Variants of a nanobody against a bacterial DUF5615 protein

The starting design was a nanobody set against a bacterial DUF5615 domain-containing protein, its CDR3 running along a target strand and its CDR2 resting on a helix. Every structure and outcome here was computed, and no binding was measured.

Target: MKLYLDADLSPRIAAALRARGVDTASAHEVGMARASDPEQLAFAAREARCLVTADVRHFRTLGVEAVREQRPHAGIILSSPRFRGAIGAIVGALARVAPRYPGGLGEYDVIYLTREPAR

Starting nanobody: QVQLQESGGGLVQPGGSLRLSCAASGFTVGDYDDSWVRQAPGEGREWVSYIIGGDGTTHYADSVKGRFTIARDNVKNTLYLLMDSLKSDDTAVYYCARLRDDDNVEGEVVQLFVWGQGTQVTVSS

The predicted pose of the binder on its target:
């Protein structure tokens, strides 16, 4: 799974994920930090990267609109508000999830990433 | 665990009618966006119809408008597609899909769209 972090996520998350062997880009690293949410999603799709965002409401809406308008993307990961400010927790969760989808997400897939510890 | 199960497909002559059903189970009580989607052999998925949660507003693809009707029975938690004036171009596997409206999710990963397994519709003379 290749990841693209939306501008609302720290580029330090991308660096930490790459250190764990997860191919990750950040909007901040590629000069897209000021791009709109639809532009972020379109860029991620062109790069065959699953978009990761903390802006759950806007990107959930974009995920619904993609289905209605038949505009495929490379998948969306919605990061729970429980991850706010917790860089280590986000990195840990994405590092656990990425190997589960080696080919990435489907072209309309949206998943919600929660902050629940393994039991 | 949430599940959608389609039924009511079959073989029908051109001009015929079918009623597809989609039984939903395991969902919390709520207002869901529900869809019918079809896939013909060797083609991509086509959104045929959807119904918006809350107000129940319906939408149809131009290819089925006036021939297909989406309906939902919230008491039975069942989505329907009434298909009239069927044509050979309507031959496809028909899926129902439900958009989860639940930000209080359990587990590490939750799929936002839930899909059924599909039911075959074949329109042939």
């Amino acid at each position: 799974m290749k990841l693209y972090l939306d501008a609302d996520l720290s580029p330090r998350i991308a660096a930490a994920l790459r250190a764990r062997g997860v191919d990750t880009a950040s909007a901040h690293e590629v000069g897209m930090a000021r791009a709109s949410d639809p532009e972020q999603l379109a860029f991620a799709a062109r790069e065959a990267r699953c978009l990761v965002t903390a802006d759950v409401r806007h990107f959930r809406t974009l995920g619904v609109e993609a289905v209605r308008e038949q505009r495929p993307h490379a998948g969306i990961i919605l990061s729970s508000p429980r991850f706010r400010g917790a860089i280590g927790a986000i990195v840990g969760a994405l590092a656990r999830v990425a190997p589960r989808y080696p080919g990435g997400l489907g072209e309309y897939d949206v998943i919600y990433l929660t902050r629940e510890p393994a039991r | 665990q949430v599940q959608l199960q389609e039924s009511g497909g079959g073989l029908v002559q051109p001009g015929g009618s079918l009623r597809l059903s989609c039984a939903a189970s395991g969902f919390t009580v709520g207002d869901y966006d529900d869809s019918w989607v079809r896939q013909a052999p060797g083609e991509g998925r086509e959104w045929v119809s959807y119904i918006i949660g809350g107000d129940g507003t319906t939408h149809y693809a131009d290819s089925v408008k006036g021939r297909f009707t989406i309906a939902r029975d919230n008491v039975k938690n069942t989505l329907y597609l009434l298909m009239d004036s069927l044509k050979s171009d309507d031959t496809a596997v028909y899926y129902c899909a439900r958009l989860r409206d639940d930000d209080n999710v359990e587990g590490e990963v939750v799929q936002l769209f839930v899909w059924g397994q599909g039911t075959q519709v074949t329109v042939s003379s």

Numbering is sequential along each chain, with no antibody scheme. Binder E108, V110 and L112 paired backbone to backbone with target T114, Y112 and V110. On the helix, binder W47, Y50, I52 and L99 covered target V64, V67 and R68. Each variant mutated the incumbent, the best binder so far.

V105D changed a CDR3 valine that lay against target Y112 and T114. Owing to this mutation, the predicted complex weakened. No reliable pose emerged, perhaps because a charge sits poorly against that aromatic ring.

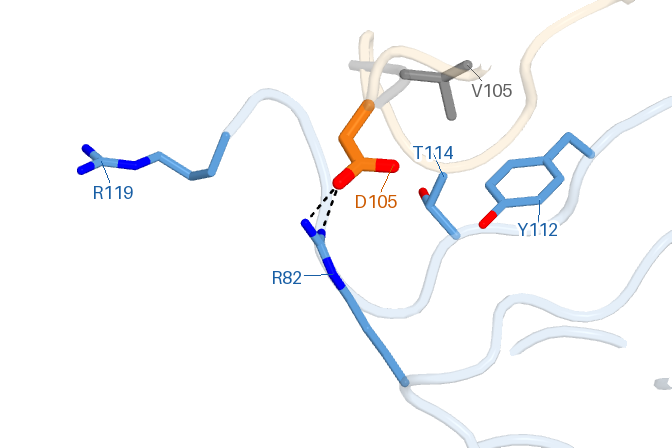
V105D is shown with the old side chain gray, the new one orange, and target R82, Y112, T114 and R119 blue. Only one of the repeated predictions is pictured each time, with dashes for its possible hydrogen bonds; the text goes by what most predictions agree on, which may be fewer bonds.

Q111P replaced a CDR3 glutamine that rested on target I111. Scoring of the model placed it above the incumbent, and it was carried forward. Proline only grazed target V110 and I111, so the benefit may have come from stiffening the loop.

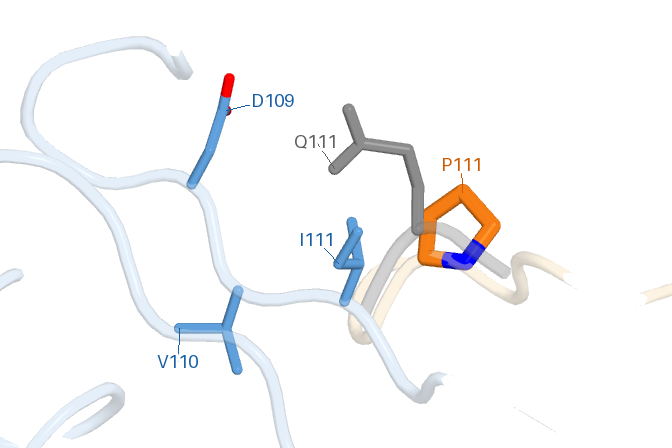
Q111P is shown with target D109, V110 and I111.

V110L enlarged a CDR3 valine that both leaned on target Y112 and paired with its backbone. The binder was predicted to hold less tightly. Leucine kept the hydrogen bond but lost the packing, which apparently outweighed a new salt bridge from binder E108 to target R100.

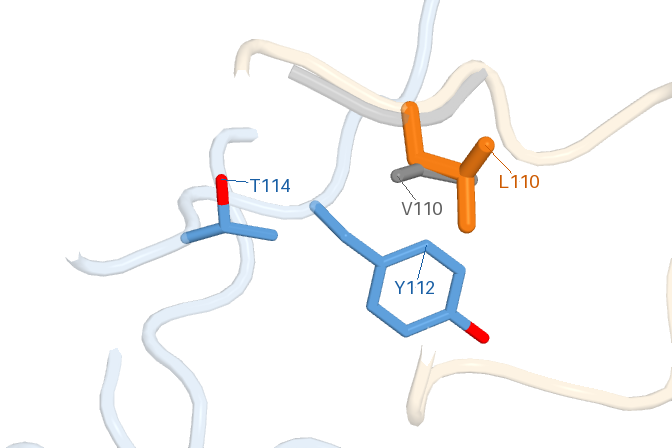
V110L appears beside target Y112 and T114.

Y50G removed a CDR2 ring that covered target V67 and R68. With this mutation, the modelled complex weakened greatly. Glycine made no lasting contact, and framework R45 and W47 rearranged theirs, suggesting that nothing could replace the ring's cover of the helix.

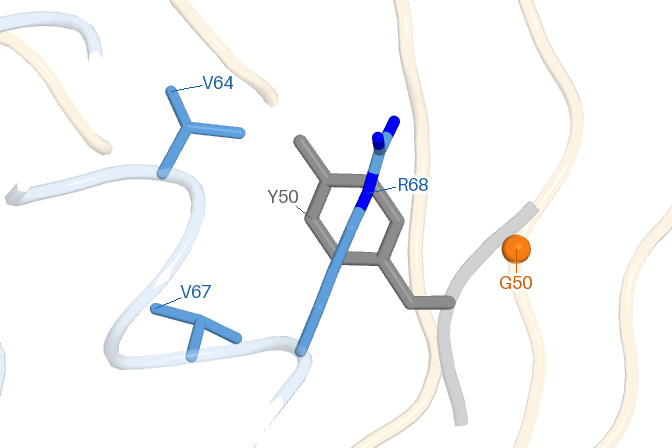
Y50G is shown with target V64, V67 and R68.

D33G/G107A altered a CDR1 aspartate that brushed target V64 and a CDR3 glycine whose backbone hydrogen-bonded to target T114. The prediction placed the pair far below the incumbent. There was no dependable pose to inspect, and neither mutation could be blamed alone.

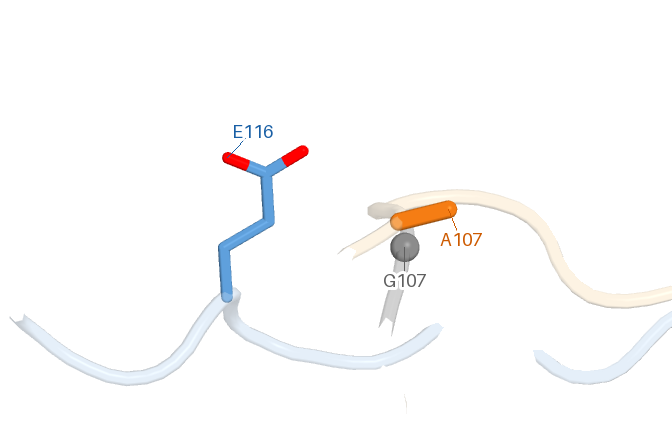
G107A appears with target E116.

D102E lengthened a CDR3 aspartate that had no consistent target contact. The binder was expected to grip more tightly, and this variant became the incumbent. Glutamate lay against target R60 and formed a salt bridge, plausibly thanks to its extra reach. Elsewhere, binder V105 gained contact with target Y112, while binder E108 lost a hydrogen bond to target T114.

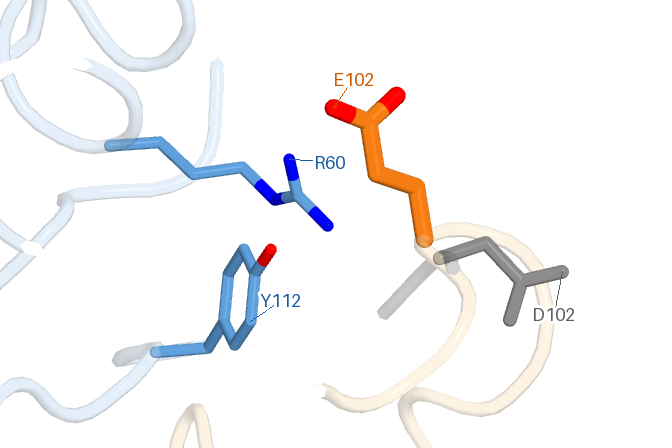
D102E is shown with target R60 and Y112.

G30S changed a CDR1 glycine that stood clear of the target. The computed complex held about as before, and the incumbent stayed. Serine also found no partner, which probably explains the indifference.

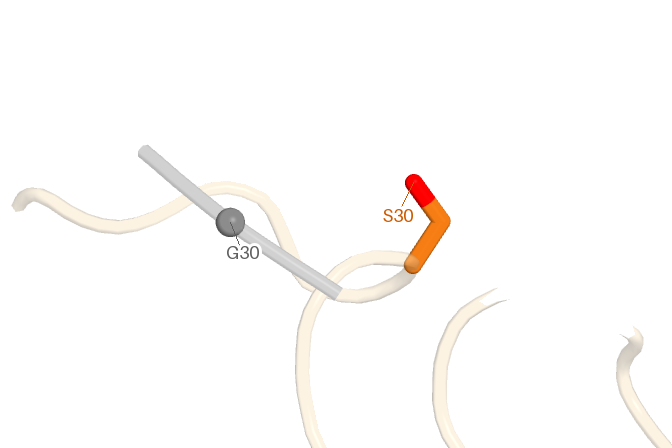
G30S is shown with the old binder laid onto the new pose and no target residue near enough to draw.

D34M/N104E changed one residue in CDR1 and one in CDR3, neither in steady contact with the target. Scoring put the modelled pair above the incumbent, and both were kept. Neither new residue engaged the target, while binder E102 lost its bridge to target R60 and binder F113 left target V67. The contacts did not explain this gain.

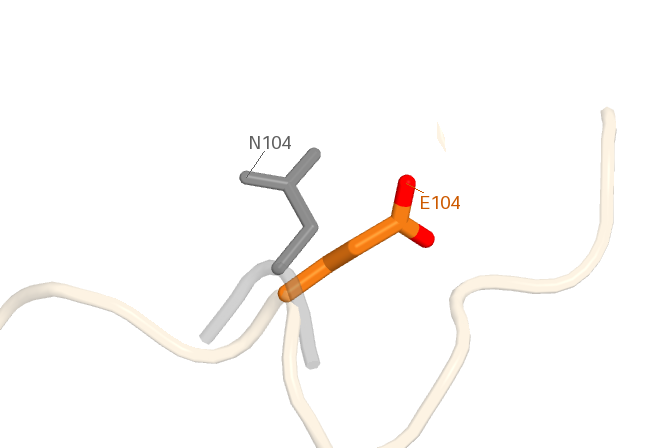
N104E is shown with no target residue close enough to draw.

L99Y/E108M replaced two CDR3 residues, a leucine touching target R60 and V64 and a glutamate salt-bridged to target R96. Predicted binding was far looser. Tyrosine kept only target V64, while methionine met target R96 and E116 and held the T114 backbone, without the salt bridge. Either lost charge pairing or poorer helix packing could have been responsible.

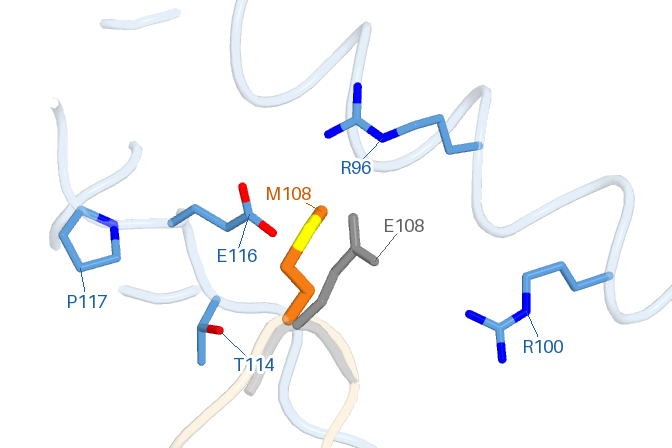
E108M appears among target R96, R100, T114, E116 and P117.

L99M/P111F changed the same leucine and the proline that skimmed target V110, I111 and Y112. Owing to the pair, the predicted complex weakened sharply. Methionine retained leucine's partners, and phenylalanine reached target Y101, L105, D109 and I111, though binder H59 left target R68. Losing proline's rigidity may have cost more than the added contacts repaid, but the mutations were not separated.

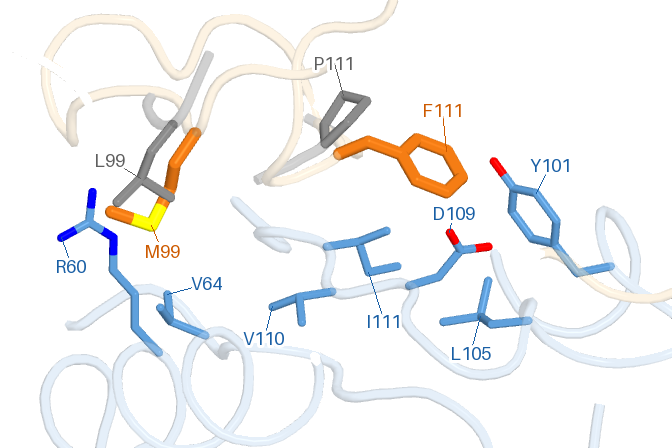
L99M/P111F is shown with target R60, V64, Y101, L105, D109, V110 and I111.

V105Q/G107Q altered the valine on target Y112 and the glycine bonded to target T114. The computed ranking put it far below the incumbent. Binder Q105 still met Y112, but Q107 merely brushed T114. The missing hydrogen bond was a possible cause, though either glutamine could have contributed.

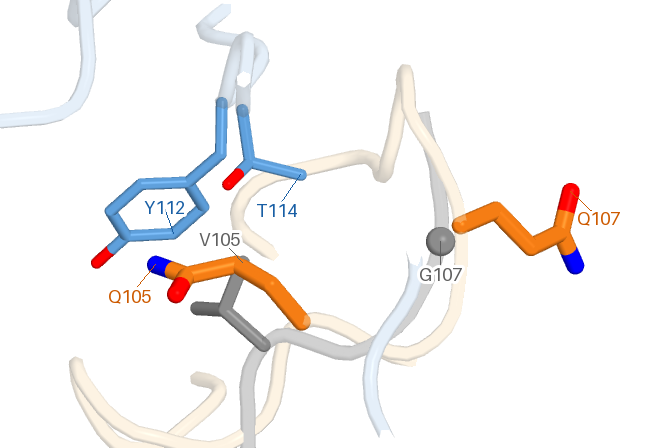
V105Q/G107Q appears beside target Y112 and T114.

D33Y replaced the CDR1 aspartate, which now lightly touched target V64 and R68. The binder was predicted to bind much less tightly. Tyrosine only grazed target V67, and binder H59 lost contact with R68. A small acidic residue may suit the surroundings of that arginine better.

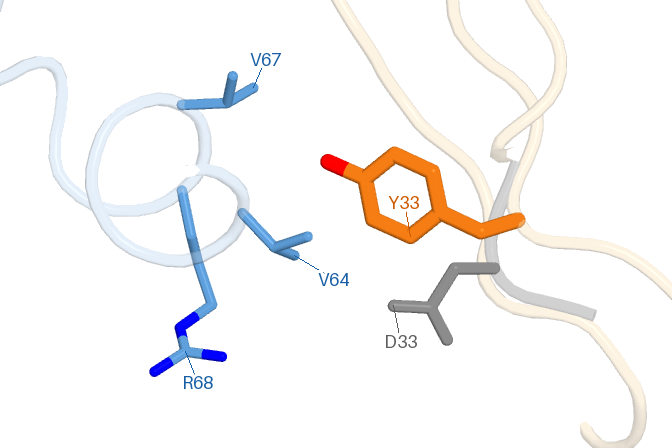
D33Y is shown with target V64, V67 and R68.

V105L enlarged the valine resting on target Y112. After this mutation, the modelled complex was about as strong as before, and the incumbent stayed. Leucine touched both Y112 and T114 of the target, suggesting room for a larger nonpolar group but little reward for it.

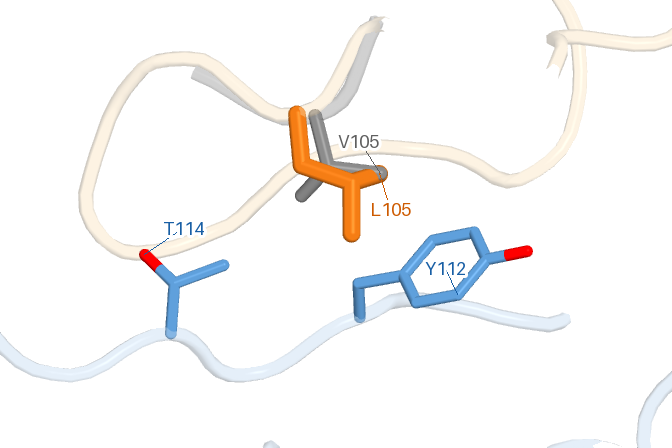
V105L appears beside target Y112 and T114.

L112E put a charge in place of a CDR3 leucine nestled among target R60, V110 and Y112. Scoring placed the model far below the incumbent. Glutamate kept the backbone pairing, reached target L78 and formed a salt bridge with R60, but lost Y112, and binder R100 came close to the like-charged target R60. Partly burying a carboxylate probably cost more than the bridge returned.

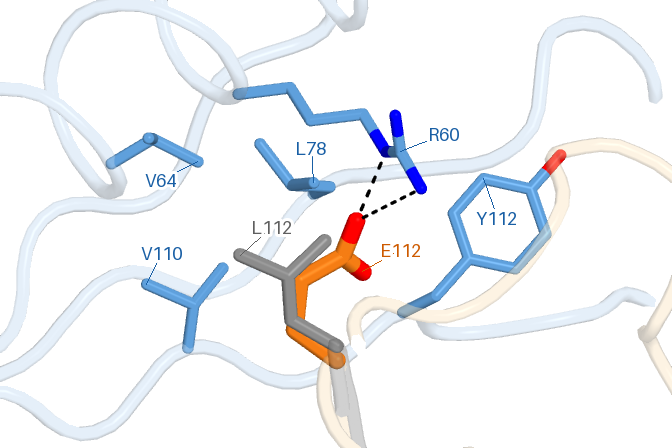
L112E is shown among target R60, V64, L78, V110 and Y112.

H59Y exchanged a CDR2 histidine that lay against target R68. Binding was expected to be about as tight, and histidine was retained. Tyrosine met the same arginine, so either ring seemed to serve.

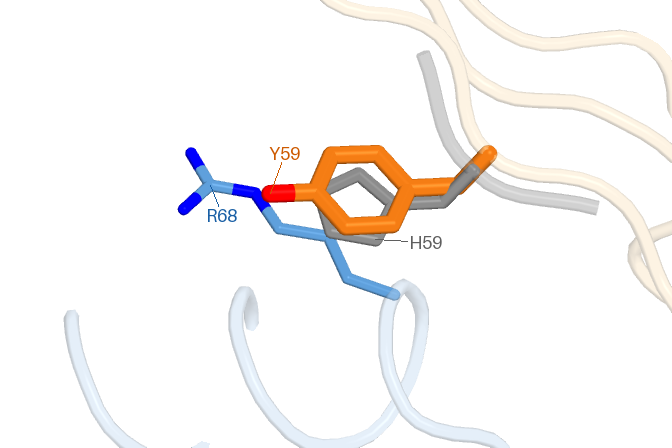
H59Y appears with target R68.

E108D/V110A shortened the glutamate bridged to target R96 and the valine paired with target Y112. Owing to these mutations, the predicted complex weakened. Both backbone bonds survived, but aspartate bridged to target R100 instead. The changed partner or alanine's weaker preference for strands might have accounted for the loss.

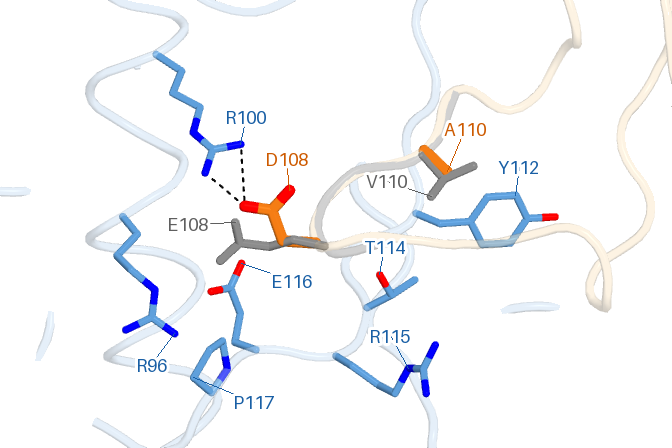
E108D/V110A is shown with target R96, R100, Y112, T114, R115, E116 and P117.

V105L/G107Y changed the valine on target Y112 and the glycine hydrogen-bonded to target T114. The prediction ranked it far below the incumbent. Leucine touched both target residues, and tyrosine kept the hydrogen bond. Because V105L alone had been neutral, the loss pointed to G107Y. The contacts offered no clear cause, though the loop may need glycine's backbone freedom.

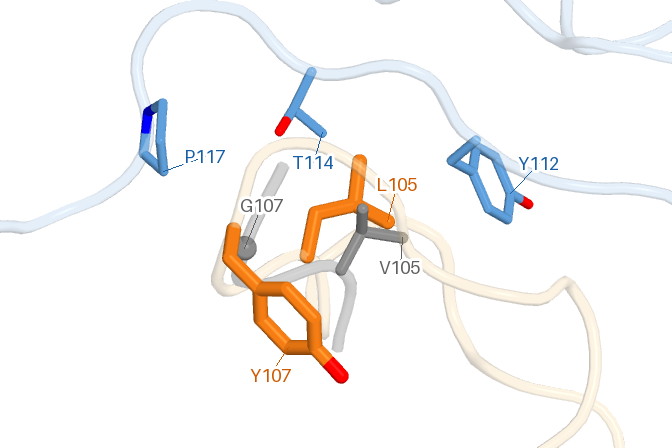
V105L/G107Y appears with target Y112, T114 and P117.

The best design overall carried D34M/D102E/N104E/Q111P. It ranked far above the start, with a confidently predicted interface.

Final nanobody: QVQLQESGGGLVQPGGSLRLSCAASGFTVGDYDMSWVRQAPGEGREWVSYIIGGDGTTHYADSVKGRFTIARDNVKNTLYLLMDSLKSDDTAVYYCARLRDEDEVEGEVVPLFVWGQGTQVTVSS

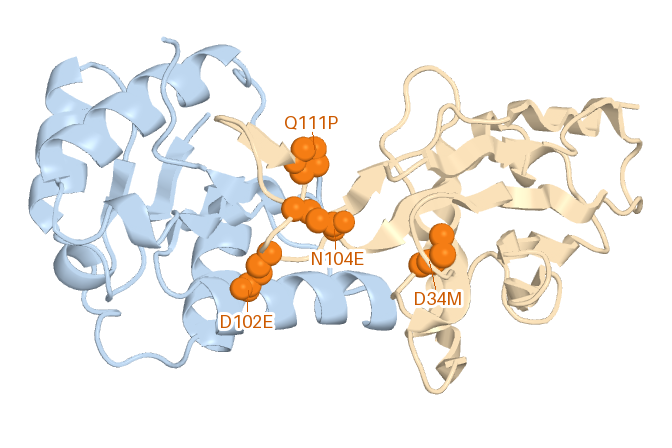
The whole final complex is shown with the target pale blue, the binder pale orange and the side chains that differ from the start as orange spheres.

The predictions favored a binder that paired its CDR3 backbone with the target's V110 to T114 stretch while covering the helix from R60 to R68. Along the strand, they preferred binder valine at 110, proline at 111 and nonpolar leucine at 112, with glycine at 107 and valine or leucine at 105. On the helix, they favored binder tyrosine at 50, either histidine or tyrosine at 59, and aspartate nearby at 33. Binder E108 facing target R96 and binder L99 on the helix also looked preferable, although both were changed only in pairs. Binder E102 and the M34/E104 pair helped, despite having no steady contact in the final model.

The predictions disfavored acidic residues at binder positions 105 and 112, bulk at 33 or 107, and removal of the ring at 50. An added contact or salt bridge was no assurance of a better design when it came at the expense of existing packing or, possibly, the shape of the loop.